The target is a PIN domain-containing protein from Bacteroidota.

Target sequence: MTYKTVFVDSDIILDMMLERDPFNKFSKMLFQEAKTKSFAIYTSALVFANLHYLIAKYFDRNIAKEQLRVLSKLITIISFDEEHVKLALSSEHVDFEDTVQYQIANKNNCDLIITRNTKHYKRFDIPVLTAEQFLRQL

Starting antibody Fv, numbered sequentially along each chain: VH: QVQLVQSGAEVKKPGASVKVSCKASGYTLTSYIMHWVRQAPGQGLEWMGYIFLKLGSIKYNEKFKGKATMTSDTSASTAYMELSSLRSDDTAVYYCARDADGEGTAGYWGQGTTVTVSS VL: DIVMTQSPSTLSASVGDRVTITCKASQSVRDFFAWYQQKPGKAPKLLISDASTLESGVPSRFSGSGSGTEFTLTISSLQPDDFATYFCQQRYDLPHTFGQGTKLEIK

Predicted complex (target, then binder):
Amino acid sequence: MTYKTVFVDSDIILDMMLERDPFNKFSKMLFQEAKTKSFAIYTSALVFANLHYLIAKYFDRNIAKEQLRVLSKLITIISFDEEHVKLALSSEHVDFEDTVQYQIANKNNCDLIITRNTKHYKRFDIPVLTAEQFLRQL
Amino acid sequence: QVQLVQSGAEVKKPGASVKVSCKASGYTLTSYIMHWVRQAPGQGLEWMGYIFLKLGSIKYNEKFKGKATMTSDTSASTAYMELSSLRSDDTAVYYCARDADGEGTAGYWGQGTTVTVSS
Amino acid sequence: DIVMTQSPSTLSASVGDRVTITCKASQSVRDFFAWYQQKPGKAPKLLISDASTLESGVPSRFSGSGSGTEFTLTISSLQPDDFATYFCQQRYDLPHTFGQGTKLEIK
Repeated sequence: MTYKTVFVDSDIILDMMLERDPFNKFSKMLFQEAKTKSFAIYTSALVFANLHYLIAKYFDRNIAKEQLRVLSKLITIISFDEEHVKLALSSEHVDFEDTVQYQIANKNNCDLIITRNTKHYKRFDIPVLTAEQFLRQL
Repeated sequence: QVQLVQSGAEVKKPGASVKVSCKASGYTLTSYIMHWVRQAPGQGLEWMGYIFLKLGSIKYNEKFKGKATMTSDTSASTAYMELSSLRSDDTAVYYCARDADGEGTAGYWGQGTTVTVSS
Repeated sequence: DIVMTQSPSTLSASVGDRVTITCKASQSVRDFFAWYQQKPGKAPKLLISDASTLESGVPSRFSGSGSGTEFTLTISSLQPDDFATYFCQQRYDLPHTFGQGTKLEIK
């Protein structure tokens, strides 16, 4: 399969930024391959807000802002609105945040979700792979 | 285990410079925030700045810009604080401190280096 | 700069007492806030991070509460080892700033 638009969650980005073993090498390769390949990396505005909070707590609010500026040049940030939230709130079987991320990816016609926790997204009708699984298909 | 061992006490004359070292062990120096904090005799704590090499962030308290310079020698696992143009009110204990695990709060402290500036 | 103001500046208490130290921030620091203990001639020791999170190895008689602009450190039953100076700190904005300290003395 050929995927052109891939949606990444917070964990994939944090693995790269914080160099979290063993996942960091695959997340780094993913962003490097996007520079030279015919696919684009997408994430949501919600993920950016979450990343600011997590990095600010882990380190500092200024470091978080600096790192998000760098990240914003590497990926496409896609919007969300009340429709995504209402759809997630009506779901009874999945984590609220995971459902919001799915709805955002789906509304923006992303081909694939990349995550560490593929089981969290198995209930959705979009392909889901780990960074390693995706890279092996290239 | 994380340990920060600082250089010994210094006595300097006004106008001189001093370079305080902070030898880190038990972790990779570049992977954590290093704070510098001073405490003048009988006074409270004053944050001077932090350096975080992995993510390229160096921040100074504006009060110490031009006075203080934070550097690191990664091969020696040692952080440095250099103070220039010393004055008597630079007399203080200078601490290095690493962030706590999983948060940016100063959780591991060196023993402190006393710098005395007198004629 | 965010000014951190502690009260009281000095507190006299006996072993077994419940003591409370307060810290006010000049603007909201949310929960980017910590408490430190310092004994004479020693480096500060982190007691509480994120306003209420007790650091590993710190006795459970210590607790922290508050958010925004007002924070409290409580020692539920004072022990001889607890006589020290206590500092609050915000790390919400640069420069990070400490309170002026509260000296806890034997009565």

Every structure and binding outcome here is computed, and none comes from a measurement.

Problem: Heavy-chain Glu103, in CDR-H3, only grazes target Lys57 and Tyr58. In your opinion, does reversing its charge with E103K push predicted affinity up or down?

Solution: Up, and this variant becomes the incumbent, the design that further edits build on and are compared with. Lys103 is just as peripheral as the glutamate. Elsewhere, light-chain Arg30 settles against target Tyr53 and light-chain Asp50 against target Lys57, while heavy-chain Lys54 loses its packing with target Glu19. These contacts do not clearly explain the gain.

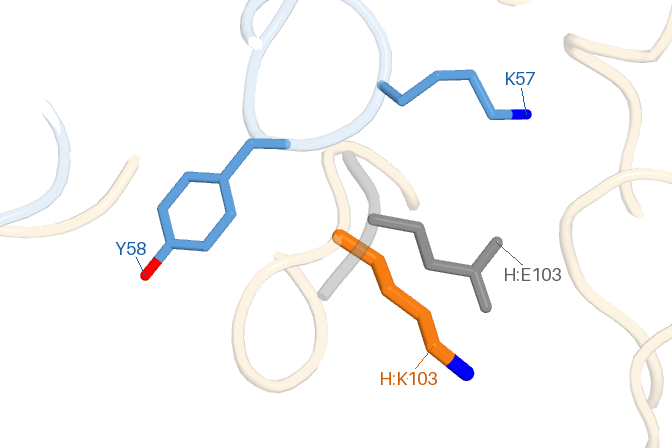
Heavy-chain E103K near target Lys57 and Tyr58, with the old side chain gray, the new one orange and target residues blue. Here and below, any dashes link polar atoms that lie close in one sampled model; the text follows the consensus of the predictions, so the two can differ.

Problem: Heavy-chain Tyr50, in CDR-H2, hydrogen-bonds to target Asp60 and rests against both it and Ile63. Which direction does predicted binding move with Y50N?

Solution: Sharply downward, so Tyr50 stays. Asn50 hardly reaches target Asp60, which also loses its hydrogen bond from light-chain His96. The small amide probably cannot replace a ring that both covers surface and carries a hydroxyl out to the carboxylate.

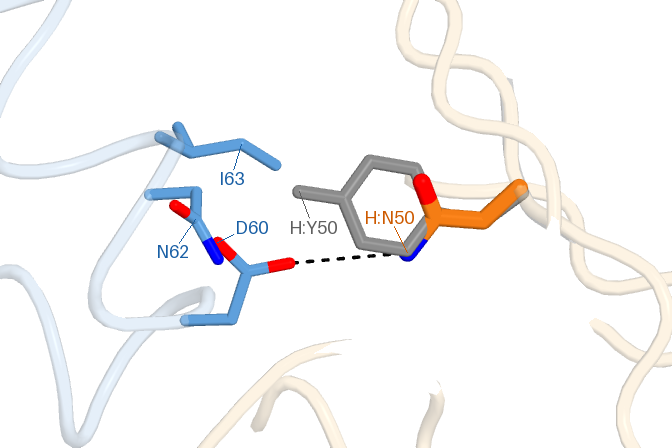
Heavy-chain Y50N with target Asp60, Asn62 and Ile63.

Problem: Light-chain Tyr92, in CDR-L3, lies against target Arg61 and hydrogen-bonds to it through the backbone. Should I expect Y92H to boost binding?

Solution: No, expect little change, and the incumbent stands. His92 keeps both interactions and adds a hydrogen bond to Arg61. Meanwhile, light-chain Arg30 leaves target Tyr53 and sits near the like charge of target Arg61. One flat, polar ring seems to serve about as well as the other.

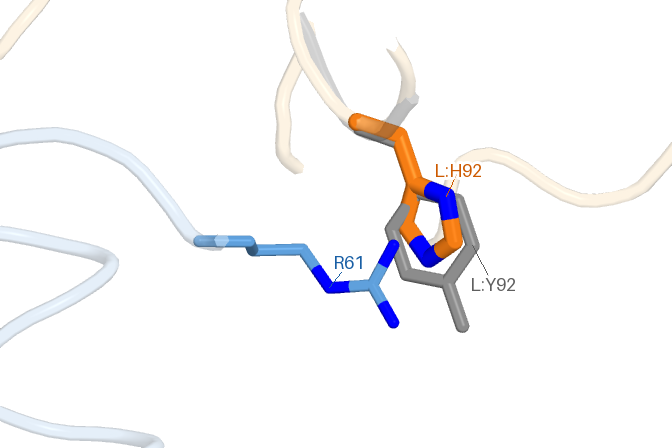
Light-chain Y92H beside target Arg61.

Problem: Light-chain Asp50, in CDR-L2, touches target Lys57 and forms a salt bridge with it. The claim is that the D50K variant and the incumbent are predicted to bind about equally. True or false?

Solution: False; the variant is predicted to bind worse and is dropped. Lys50 finds no stable partner. Light-chain Phe32 and Arg30 lose contact with target Lys57 and Tyr53 respectively, and the salt bridge from heavy-chain Lys54 to target Glu19 breaks. The likely cause is that a positive charge replaces an acid that complemented the target lysine.

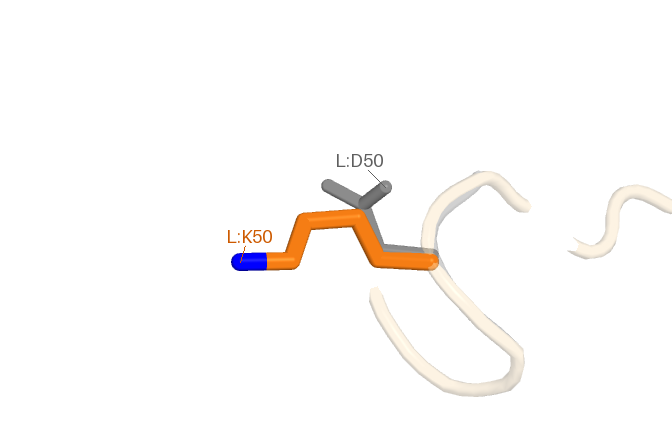
Light-chain D50K, with the old binder overlaid on the new pose and no target residue near enough to draw.

Problem: Heavy-chain Ile33, in CDR-H1, contacts the hydrophobic target residues Phe59 and Ile63. Say whether I33V raises predicted binding.

Solution: It doesn't; modelled binding is flat, and Ile33 remains. Valine reaches the same pair, which suggests that the extra carbon is dispensable. Changes elsewhere, including a new hydrogen bond from heavy-chain Ser31 to target Glu19, bring no net benefit.

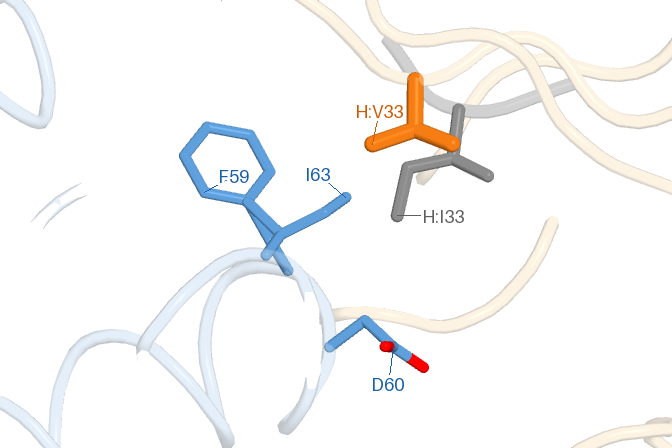
Heavy-chain I33V with target Phe59, Asp60 and Ile63.

Problem: In the incumbent, heavy-chain Leu55 of CDR-H2 leans on target Gln67. Can I order L55F without worrying about losing binding?

Solution: Yes, binding is predicted to improve, and L55F joins E103K in the incumbent. Phe55 keeps the Gln67 contact and also reaches target Phe59 and Ile63, while heavy-chain Lys54 regains its packing with target Glu19. The broad ring probably covers this hydrophobic, helical surface more fully than leucine does.

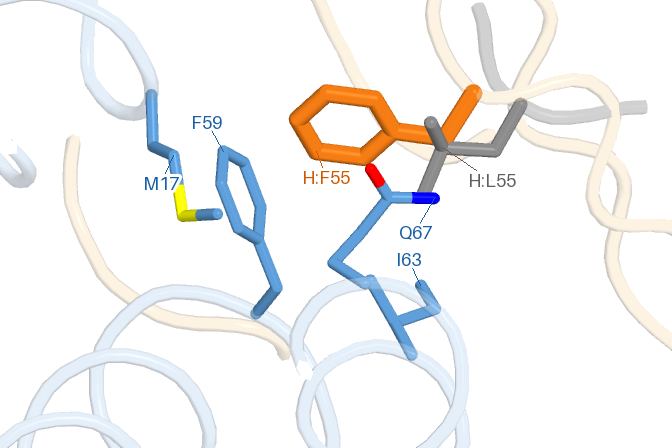
Heavy-chain L55F with target Met17, Phe59, Ile63 and Gln67.

Problem: Light-chain Arg91, in CDR-L3, hydrogen-bonds to the backbone of target Ala56, Lys57 and Phe59, but sits near the positive charge of that lysine. Do you think R91M pushes predicted affinity up or down?

Solution: Down, so Arg91 is kept. Met91 merely brushes target Asp60, and the bonds to that stretch of backbone vanish, as does a hydrogen bond from light-chain Tyr92 to target Arg61. Heavy-chain Lys54 gains one to the backbone of target Met17. Arginine's ability to donate hydrogen bonds to backbone carbonyls apparently outweighs the nearby repulsion.

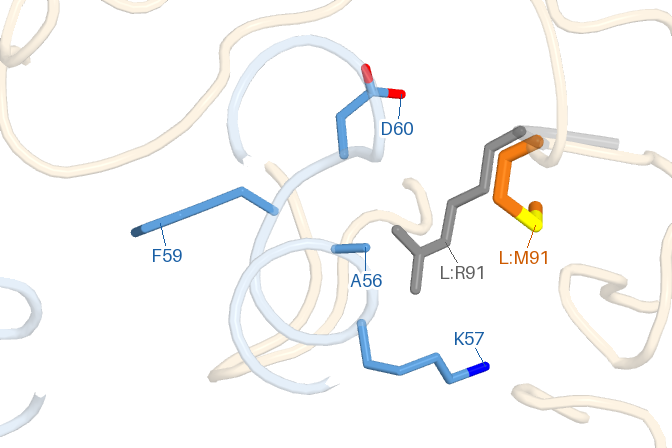
Light-chain R91M with target Ala56, Lys57, Phe59 and Asp60.

Problem: Light-chain Phe32, in CDR-L1, nestles against target Ala56, Lys57 and Arg61. Which way does predicted binding move with F32D?

Solution: Far downward, and the edit is discarded. The prediction cannot place this variant reliably on the target, so its contacts are unknown. An acid might seem suited to two basic neighbours, but lysine and arginine also have long hydrocarbon stems, and the ring's packing against these is probably what is missed.

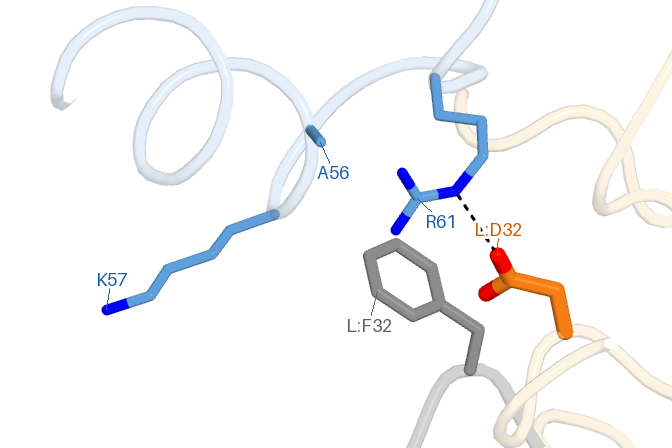
Light-chain F32D with target Ala56, Lys57 and Arg61.

Problem: Light-chain Tyr92 lies along target Arg61 and, in the present incumbent, hydrogen-bonds to it through both side chain and backbone. Should I expect a boost in binding from Y92I?

Solution: No, expect a decline; Tyr92 stays. Ile92 retains the backbone bond and some packing but loses the side-chain hydrogen bond. Since histidine is tolerated, the position seems to prefer a flat ring with a polar group to a branched hydrocarbon.

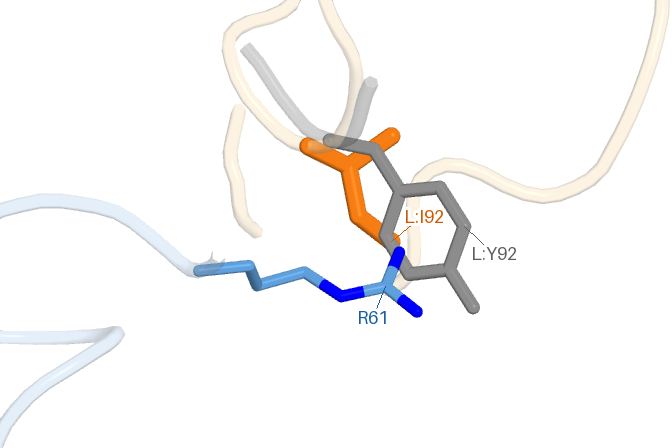
Light-chain Y92I beside target Arg61.

Problem: Heavy-chain Lys103 now shares a backbone-to-backbone hydrogen bond with target Tyr58. This round's claim is that the K103R variant and the incumbent have about equal predicted affinity. True or false?

Solution: True, and Lys103 is retained. Arg103 only skims target Lys57 and Tyr58, without that backbone bond. Both basic residues appear acceptable, although neither shows a specific side-chain contact that would explain an advantage over glutamate.

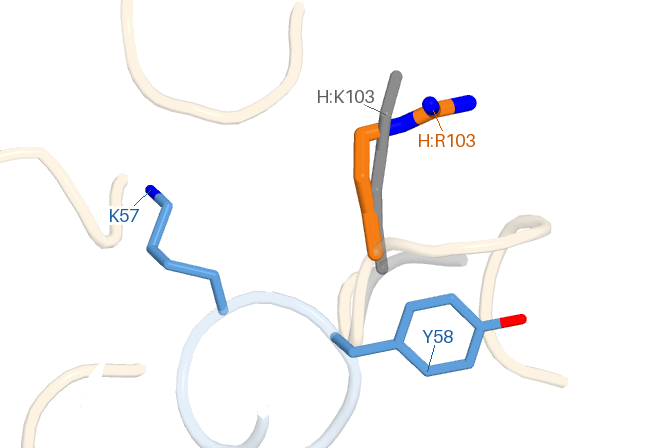
Heavy-chain K103R near target Lys57 and Tyr58.

Problem: Heavy-chain Phe52, in CDR-H2, presses against target Phe59 and Ile63. Say whether F52L raises predicted binding.

Solution: It does, and F52L enters the incumbent. Leu52 touches the same pair, while heavy-chain Lys54 gains a hydrogen bond to the backbone of target Met17 and heavy-chain Ser57 meets target Ile63. With a ring now at heavy-chain position 55, a smaller hydrophobic residue here may let the loop fit more closely.

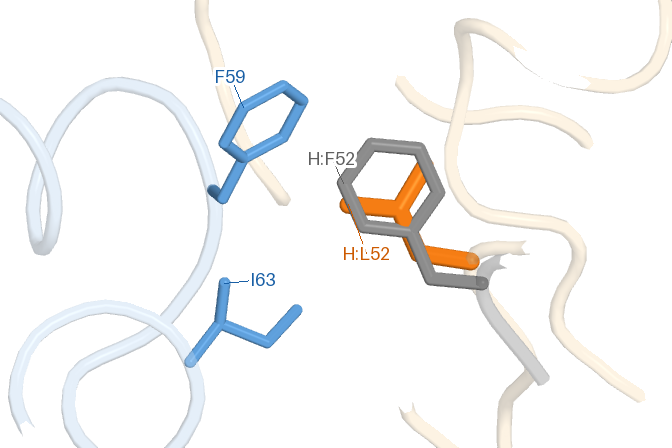
Heavy-chain F52L with target Phe59 and Ile63.

Problem: Heavy-chain Tyr50 still hydrogen-bonds to target Asp60 and contacts both it and Ile63. Can I order Y50D without fear of losing binding?

Solution: No, binding is predicted to drop, and the incumbent holds. Asp50 puts a negative charge beside target Asp60. Heavy-chain Lys59 switches its salt bridge from target Glu66 to Asp60, and the hydrogen bonds from heavy-chain Ser57 to Glu66 and from light-chain His96 to Asp60 disappear. Repulsion may contribute, but neutral asparagine also fares badly, so loss of the tyrosine's reach and packing is the likelier shared cause.

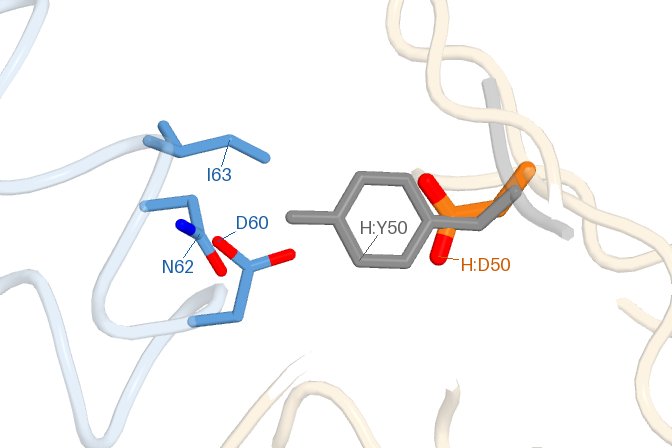
Heavy-chain Y50D with target Asp60, Asn62 and Ile63.

Problem: Heavy-chain Phe55 spans target Phe59, Ile63 and Gln67. I'd welcome your view on whether F55I pushes predicted affinity up or down.

Solution: Down, so Phe55 remains. Ile55 keeps target Ile63 and Gln67 but misses Phe59, and heavy-chain Ser57 slips off Ile63. Both leucine and isoleucine trail phenylalanine here, suggesting that the ring's size and shape matter beyond hydrophobicity alone.

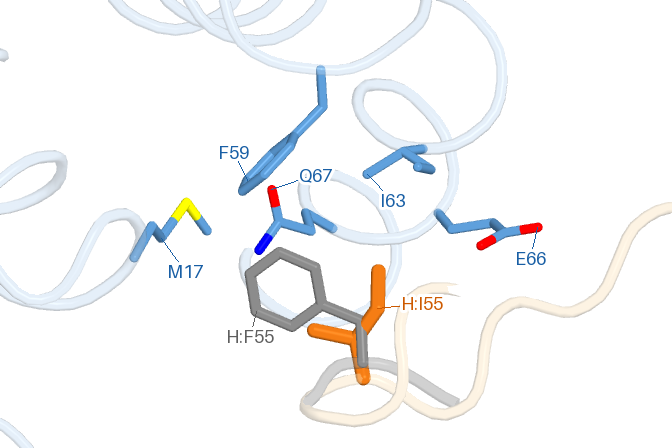
Heavy-chain F55I with target Met17, Phe59, Ile63, Glu66 and Gln67.

Problem: Heavy-chain Ser31, in CDR-H1, makes only glancing contact with target Glu19 and Phe59. Which direction does predicted binding move with S31Y?

Solution: Nowhere; it stays about flat, and the edit is not kept. Tyr31 rests on target Glu19, and heavy-chain Lys54 and Phe55 close against target Met17. However, Lys54 loses its hydrogen bond to the Met17 backbone, and heavy-chain Ser57 loses its own to target Glu66. The added packing and lost bonds may cancel.

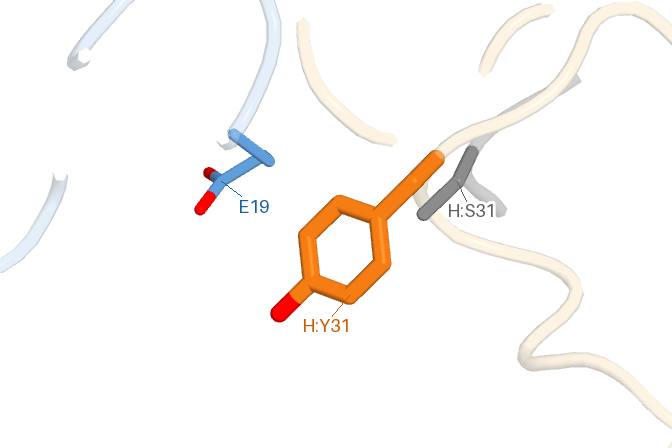
Heavy-chain S31Y beside target Glu19.

The best design across these rounds carries heavy-chain E103K, L55F and F52L. Its interface is modelled with confidence, and it is predicted to bind far better than the start.

Final design: VH: QVQLVQSGAEVKKPGASVKVSCKASGYTLTSYIMHWVRQAPGQGLEWMGYILLKFGSIKYNEKFKGKATMTSDTSASTAYMELSSLRSDDTAVYYCARDADGKGTAGYWGQGTTVTVSS VL: DIVMTQSPSTLSASVGDRVTITCKASQSVRDFFAWYQQKPGKAPKLLISDASTLESGVPSRFSGSGSGTEFTLTISSLQPDDFATYFCQQRYDLPHTFGQGTKLEIK

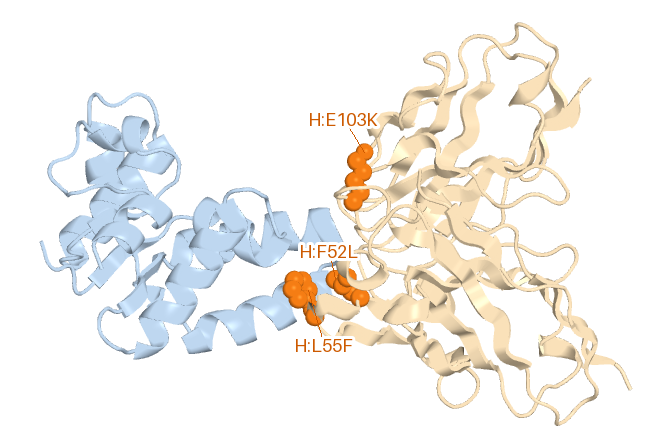
The final complex, with the target pale blue, the binder pale orange and the side chains that differ from the start as orange spheres.

The predictions favor a binder that covers target Phe59 and Ile63 with well-fitted hydrophobic side chains. On the heavy chain, that means phenylalanine at 55, leucine at 52 alongside it, and isoleucine or valine at 33. They also favor heavy-chain Tyr50 for reaching target Asp60 and, for unclear reasons, lysine or arginine at heavy-chain 103.

On the light chain, they favor Phe32 against target Ala56, Lys57 and Arg61, Asp50 paired with target Lys57, Arg91 bonded to the target backbone, and tyrosine or histidine at 92 beside target Arg61. Salt bridges from light-chain Asp31 and Asp93 and heavy-chain Lys54 and Lys59 also line the modelled interface, though no edit tests them directly.

The largest predicted losses come from replacing the ring of heavy-chain Tyr50 or light-chain Phe32 with a short polar side chain. The predictions also argue against a positive charge at light-chain 50, a side chain that cannot donate hydrogen bonds at light-chain 91, and isoleucine in place of the ring at light-chain 92 or heavy-chain 55.